Substitutions in a minibinder against an MmcQ/YjbR family protein

The starting design was an 89-residue minibinder that lay with its strands against an MmcQ/YjbR family DNA-binding protein from Hyphomicrobiales (possibly a single domain). All structures and outcomes here are computer predictions, untested by experiment.

Target: MMKSRRRPEVPKTVLARLRKACLALPETREEQAWTGTRWRIRKETFAHVLMIADGWPPAYARVAGTDGPACVLTFQSLGPRVDPETFSRAPYFRPLWRPDIVGRILDSDVDCADIAKLLTASYCLLAPKKLVEAVRAGQAADHKTRSQRKKRQ

Starting design: NNPNEIRYLKVDLTSGGRDYSLALVRKGGELFLYLVEGKDVRVGYVVKVSEAEKAVAEFVAKIRREHPGIKVSEKTIKEMERNKKILLQ

Modelled complex:
């Protein structure tokens, strides 16, 4: 029996969650990549989501360790250097074709807060310094507000 | 040193107004060759280091077959062969 030539799309709920996290970052552009969707700041891609299916794309299938179907996110990260134990294990994988790029297999129940932290960190590795400072200042303000609200009930 | 060490060399390539990198990566006993656009791998090829004599030629043939509009010059091929020699030492 011939395998289907139609490739599955990234689940709409996953895409919506990634879009929300990426577009919250200043001056982010969303683009259709050669497969899947990517988010860019200036000339740099800081996030790319795509499907692996029937072993395609083969380079992704090899490094992710699956023929799919699997939804994968790639992003810039220093995680393999600073926390190699976490980033060498599922759900993470390491693409070999660029330094400091990390992949993660996404489940349907992916934690949006975890993903947003990874995507913000990727953005901050690639974005102009003033934008990084603005993002980090906003993170500090949010953390302080949450602590004050919890303390007061 | 260790089997998880990754050695990475690249050659830049512009074709049809698009910028690519031709990455050669050694990890353990394997040599990986990638055509990369931005952070996207477009073509991949892997071979055992012990069987890597024709790896560049086979990879370039794969690029030409799969992406006939991407032109890989003889100068680029020579740079890839030089990088391969460095990684195989």
């Amino acid at each position: 029996m011939m395998k289907s030539r139609r490739r599955p799309e990234v689940p709409k709920t996953v895409l919506a969650r990634l879009r929300k996290a990426c577009l919250a970052l200043p001056e982010t552009r969303e683009e259709q990549a050669w497969t899947g969707t990517r988010w860019r700041i200036r000339k740099e891609t800081f996030a790319h989501v795509l499907m692996i299916a029937d072993g395609w794309p083969p380079a992704y299938a090899r490094v992710a360790g699956t023929d799919g179907p699997a939804c994968v996110l790639t992003f810039q990260s220093l995680g393999p250097r600073v926390d190699p134990e976490t980033f060498s294990r599922a759900p993470y994988f390491r693409p070999l074709w660029r330094p400091d790029i990390v992949g993660r297999i996404l489940d349907s129940d992916v934690d949006c807060a975890d993903i947003a932290k990874l995507l913000t960190a990727s953005y901050c590795l690639l974005a102009p310094k003033k934008l990084v400072e603005a993002v980090r200042a906003g993170q500090a303000a949010d953390h302080k507000t949450r602590s004050q609200r919890k303390k007061r009930q | 040193n260790n089997p998880n060490e990754i050695r990475y060399l690249k050659v830049d390539l512009t074709s049809g107004g698009r910028d690519y990198s031709l990455a050669l990566v050694r990890k353990g006993g394997e040599l990986f060759l990638y055509l990369v656009e931005g952070k996207d791998v477009r073509v991949g090829y892997v071979v055992k280091v012990s069987e890597a004599e024709k790896a560049v030629a086979e990879f370039v043939a794969k690029i030409r077959r799969e992406h006939p509009g991407i032109k890989v010059s003889e100068k680029t091929i020579k740079e890839m062969e030089r990088n391969k020699k460095i990684l195989l030492q």

Binder residues Ile6, Tyr8, Val25, Phe32, Tyr34 and Val36 covered the target loop comprising Leu96, Trp97, Arg98 and Pro99. The binder's Lys39 and Asp40 formed salt bridges with the target's Glu44 and Arg38, respectively. Each new design was compared with the template, the best design up to that point.

After Val41Leu, the predicted affinity was lower. Valine, in the binder's fourth strand, had rested against the target's Ala59, Tyr60 and Trp97. Leucine kept only Trp97, and binder Lys39 lost its backbone hydrogen bond to that residue, suggesting that the longer side chain fitted poorly.

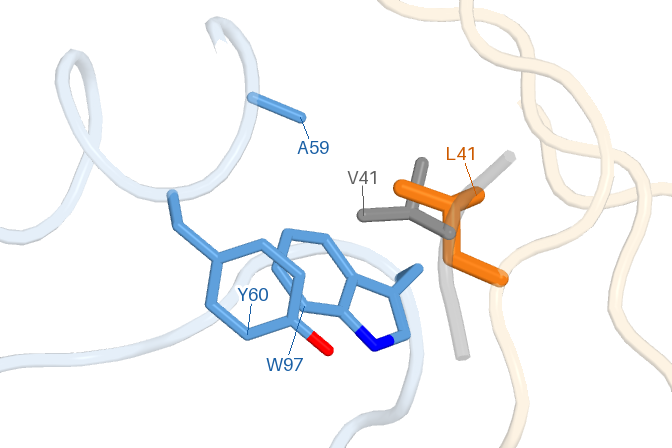
Val41Leu beside target Ala59, Tyr60 and Trp97, with the old side chain gray, the new one orange and target residues blue. Only one of the repeated predictions is pictured each time, with dashes for its possible hydrogen bonds; a bond that most other predictions lack is treated as absent in the text.

With Tyr8Phe applied, binding was presumably maintained. Removing the hydroxyl extended this first-strand residue's contact from target Pro99 to Trp97 and Arg98, while binder Ile6 left target Leu96. The hydroxyl appeared dispensable, but the template was kept.

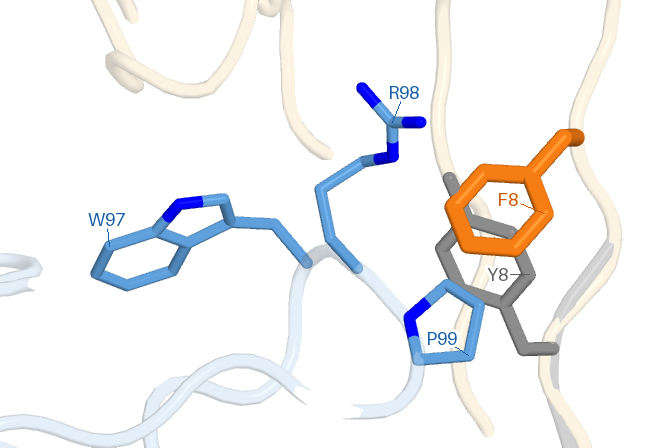
Tyr8Phe with target Trp97, Arg98 and Pro99, the old binder overlaid on the new pose.

Versus the template, the variant carrying Ala23Val, Lys27Gly, Tyr34Phe and Val41Ser was probably a much weaker binder. Ser41 lost the target's Ala59 and Tyr60, Phe34 exchanged Leu96 for Ala59, and Gly27 gave up a faint contact with Leu96. Val23, like alanine, only grazed Trp97. Poorer nonpolar packing was a plausible cause, though no substitution could be singled out.

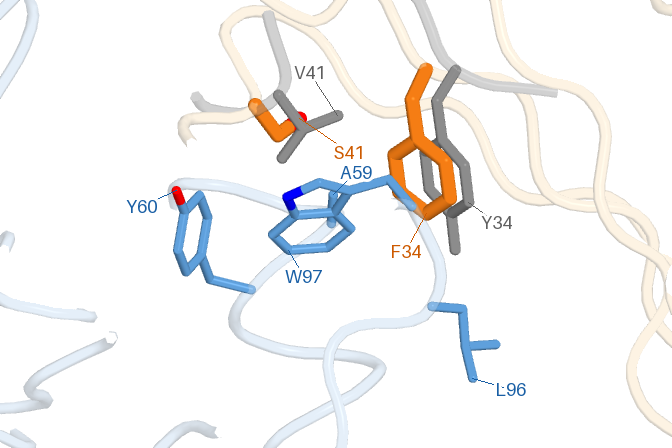
Val41Ser and Tyr34Phe with target Ala59, Tyr60, Leu96 and Trp97.

After Ile6Lys, Tyr8Phe, Phe32Leu and Tyr34Phe, the predicted affinity was far lower, and the complex could not be modelled reliably. Tyr8Phe had been tolerated alone. The other substitutions all altered residues lying against target Leu96, so disruption of that patch may have been responsible.

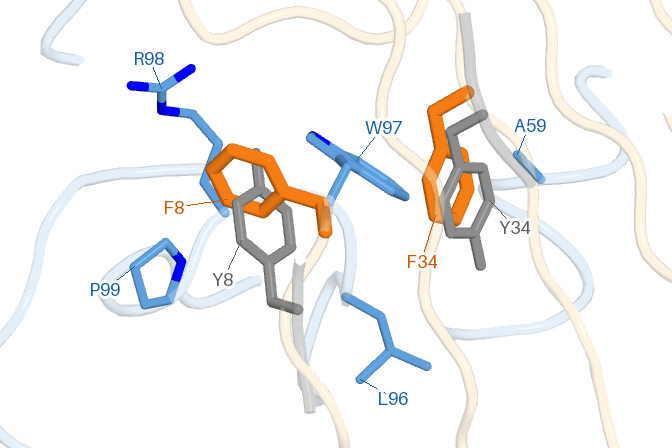
Tyr34Phe and Tyr8Phe with target Ala59, Leu96, Trp97, Arg98 and Pro99.

With Lys27Ala applied, binding was presumably much reduced, and the binder's placement became uncertain. This second-strand lysine had only brushed target Leu96, too little contact to explain the loss.

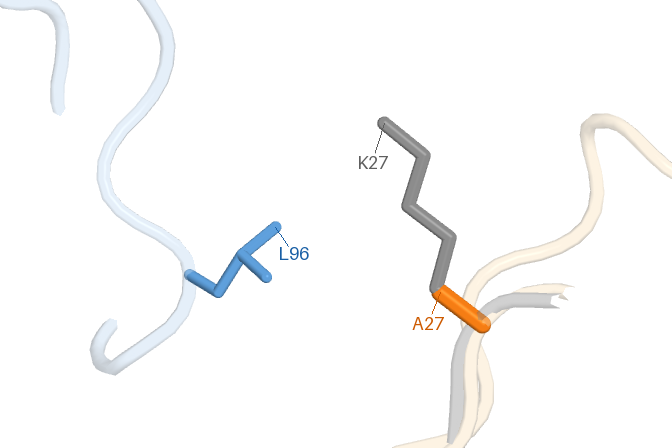
Lys27Ala near target Leu96, overlaid on the template's pose.

Versus the template, the Tyr8Leu variant was probably the stronger binder, and it became the new template. Leucine only lightly touched the target's Trp97 and Pro99, but binder Ile6 shifted from Leu96 to Trp97 and Arg98, and binder Ala23 settled against Trp97. Replacing the ring with a smaller nonpolar side chain may have let its neighbours fit the target loop better.

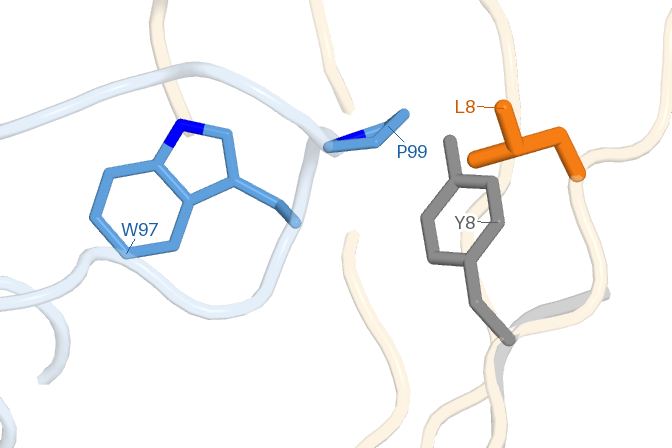
Tyr8Leu with target Trp97 and Pro99, the old binder overlaid on the new pose.

After Leu8Phe, Ala23Lys, Val36Ala and Glu37Arg, the computed affinity fell sharply, leaving no dependable binding geometry. Ala23 and Val36 had both contacted target Trp97, and Glu37 had paired with target Arg38. Added charge and lost packing at the tryptophan, or repulsion between arginines, could each have contributed.

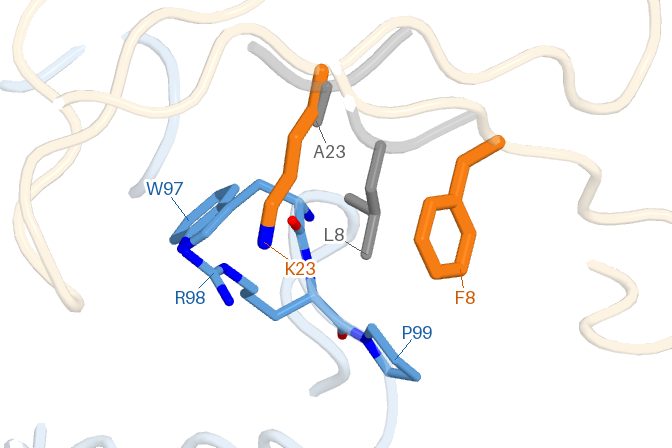
Leu8Phe and Ala23Lys with target Trp97, Arg98 and Pro99, overlaid on the template's pose.

With Asp40His applied, predicted binding was greatly reduced, and no reliable pose emerged. The fourth-strand aspartate had lain against the target's Trp34, formed a salt bridge with Arg38 and hydrogen-bonded to His48. The bulkier, uncharged histidine presumably could not reproduce this network.

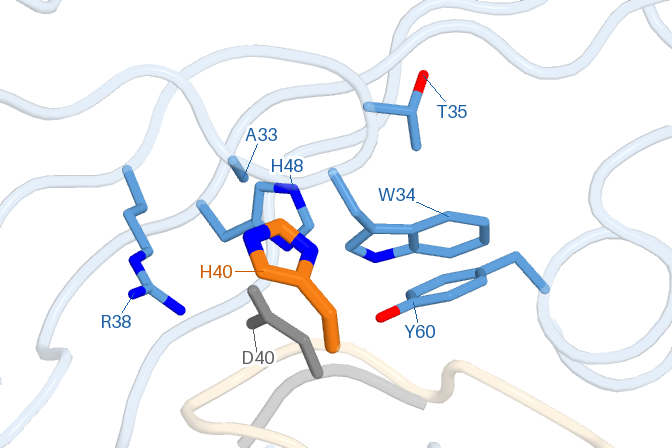
Asp40His with target Ala33, Trp34, Thr35, Arg38, His48 and Tyr60, overlaid on the template's pose.

Versus the template, the Tyr34Glu variant was probably far weaker, with no well-defined position on the target. The third-strand tyrosine had covered the target's Leu96 and Trp97, a nonpolar surface likely to suit a ring better than a carboxylate.

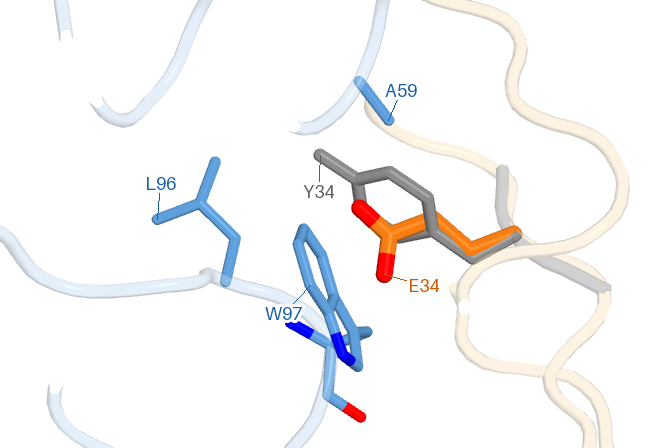
Tyr34Glu with target Ala59, Leu96 and Trp97, overlaid on the template's pose.

After Leu8Arg, Arg26Lys, Lys27Asp and Arg42Glu, the predicted affinity was much lower and the docking unreliable. In the template, Leu8 had grazed target Trp97 and Pro99, Lys27 had contacted Leu96 and Arg42 had contacted Trp34, while Arg26 had no consistent partner. The loss could not be apportioned, although Lys27 had already appeared sensitive to replacement.

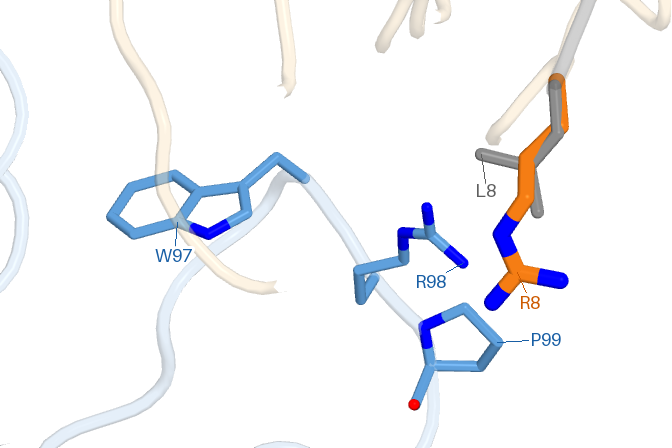
Leu8Arg with target Trp97, Arg98 and Pro99, overlaid on the template's pose.

With Gly44Glu applied, binding was presumably enhanced, and the substitution was carried forward. Glycine had made no lasting contact from the fourth strand, whereas glutamate lay against the target's Ala59 and formed a salt bridge with Arg62, which binder Glu30 gave up. Binder Lys39 also gained a hydrogen bond to target Gln76. Combining packing and charge pairing in one residue may have outweighed the contacts lost elsewhere.

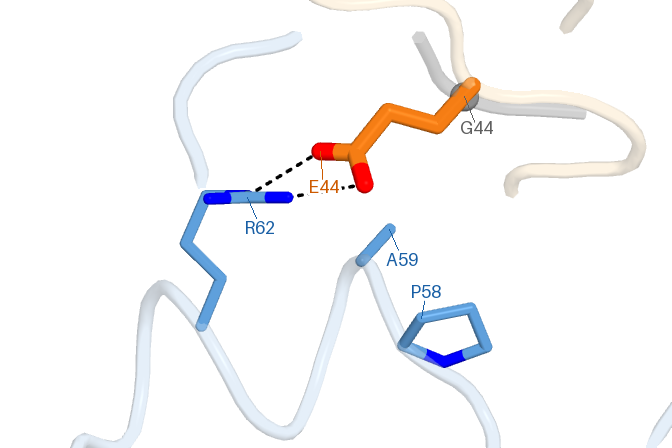
Gly44Glu with target Pro58, Ala59 and Arg62.

Versus the template, the Arg18Ala variant was probably an equally good binder, and it was not adopted. Neither side chain engaged the target steadily from the second strand. Binder Asp40 gained a hydrogen bond to the backbone of target Thr35, while binder Glu37 lost its salt bridge to target Arg38.

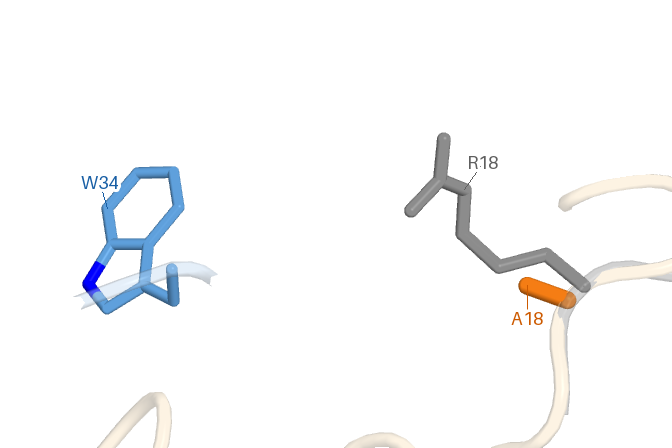
Arg18Ala with target Trp34.

After Asn1Ser, Leu9Lys, Lys39Met and Arg42Leu, the predicted affinity was higher, and all four entered the template. Positions 1 and 9 had no stable target contacts, and Leu42 lay against target Trp34 as arginine had. The main contact change was at loop position 39, where lysine had paired with target Glu44 but sat near the like-charged Arg98. Methionine gave up that salt bridge and nestled among the target's Thr45, Phe46, His48, Thr74, Phe75, Gln76 and Ile101. A flexible, uncharged side chain plausibly suited this pocket better, although Lys39Met was not tested alone.

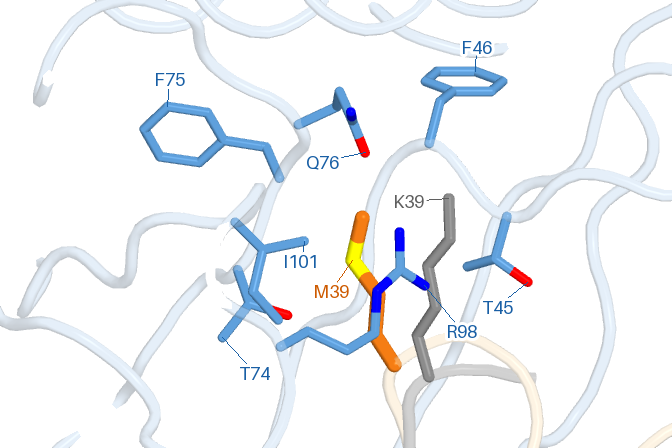
Lys39Met with target Thr45, Phe46, Thr74, Phe75, Gln76, Arg98 and Ile101.

With Leu8Ile, Arg18Ala, Gly38Arg and Glu44Arg applied, binding was presumably far weaker, and no trustworthy complex was obtained. Leu8 had contacted target Trp97, Gly38 had hydrogen-bonded through its backbone to target Arg98, and Glu44 had paired with target Arg62. Arg18Ala had been neutral earlier, so placing new arginines beside the target's own was a plausible but unproven cause.

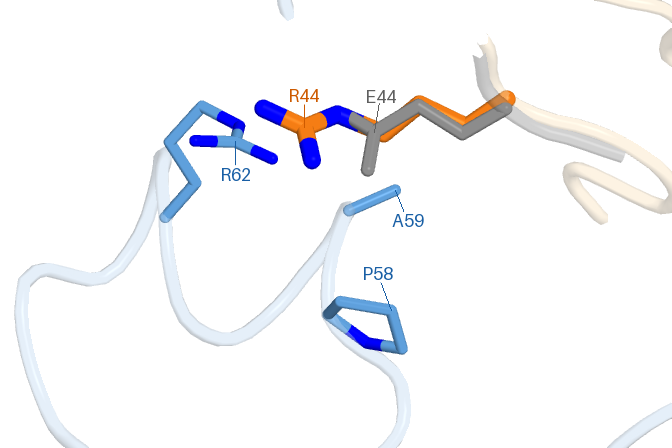
Glu44Arg with target Pro58, Ala59 and Arg62, overlaid on the template's pose.

Versus the template, the variant with Ile6Val, Leu8Met, Glu37Tyr and Leu42Phe was probably about as good a binder, and the template was retained. Val6 loosened the contact with target Leu96, while Met8 reached beyond Trp97 to Arg98 and Pro99. Tyr37 traded a salt bridge to target Arg38 for packing against it and a hydrogen bond to Arg40, and Phe42 stayed on target Trp34. Gains and losses may have cancelled.

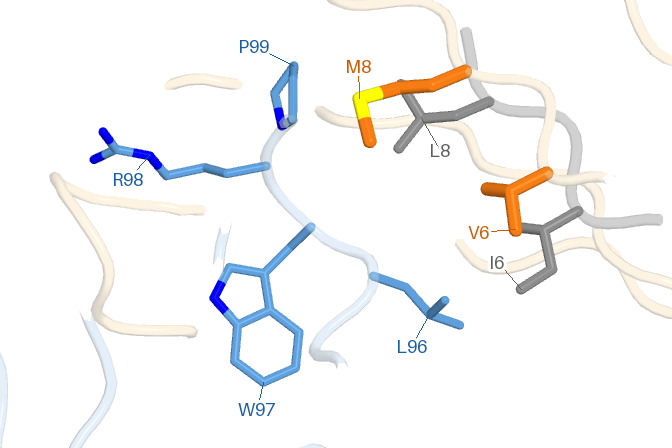
Leu8Met and Ile6Val with target Leu96, Trp97, Arg98 and Pro99.

The best design overall carried Asn1Ser, Tyr8Leu, Leu9Lys, Lys39Met, Arg42Leu and Gly44Glu. It was predicted to bind far better than the starting design, with a confidently modelled interface.

Final design: SNPNEIRLKKVDLTSGGRDYSLALVRKGGELFLYLVEGMDVLVEYVVKVSEAEKAVAEFVAKIRREHPGIKVSEKTIKEMERNKKILLQ

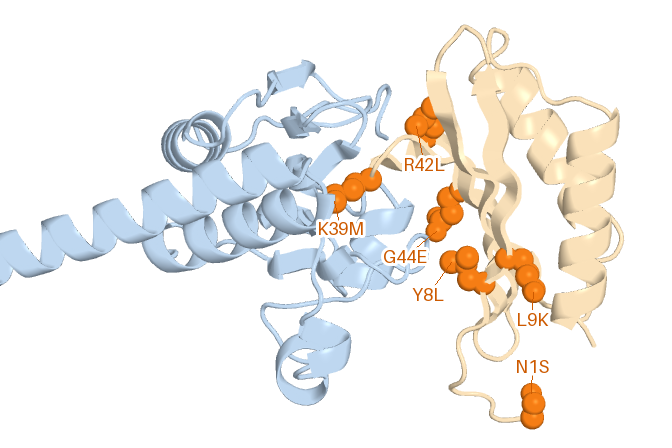
The final complex, with the target pale blue, the binder pale orange and side chains differing from the start as orange spheres.

The predictions favored nonpolar cover of the target's Leu96 and Trp97, supplied by binder Ile6, Leu8, Val25, Phe32, Tyr34 and Val36, with compact Val41 bridging to target Ala59 and Tyr60. They favored acidic residues at binder positions 40, by the target's Trp34 and His48, and 44, facing Arg62. With less certainty, they favored methionine at 39 in the pocket around target Phe46 and Phe75. They disfavored leucine at 41, histidine at 40, glutamate at 34 and, for unclear reasons, loss of Lys27. Evidence from combined substitutions also argued for avoiding new positive charges near the target's Arg38, Arg62 and Arg98.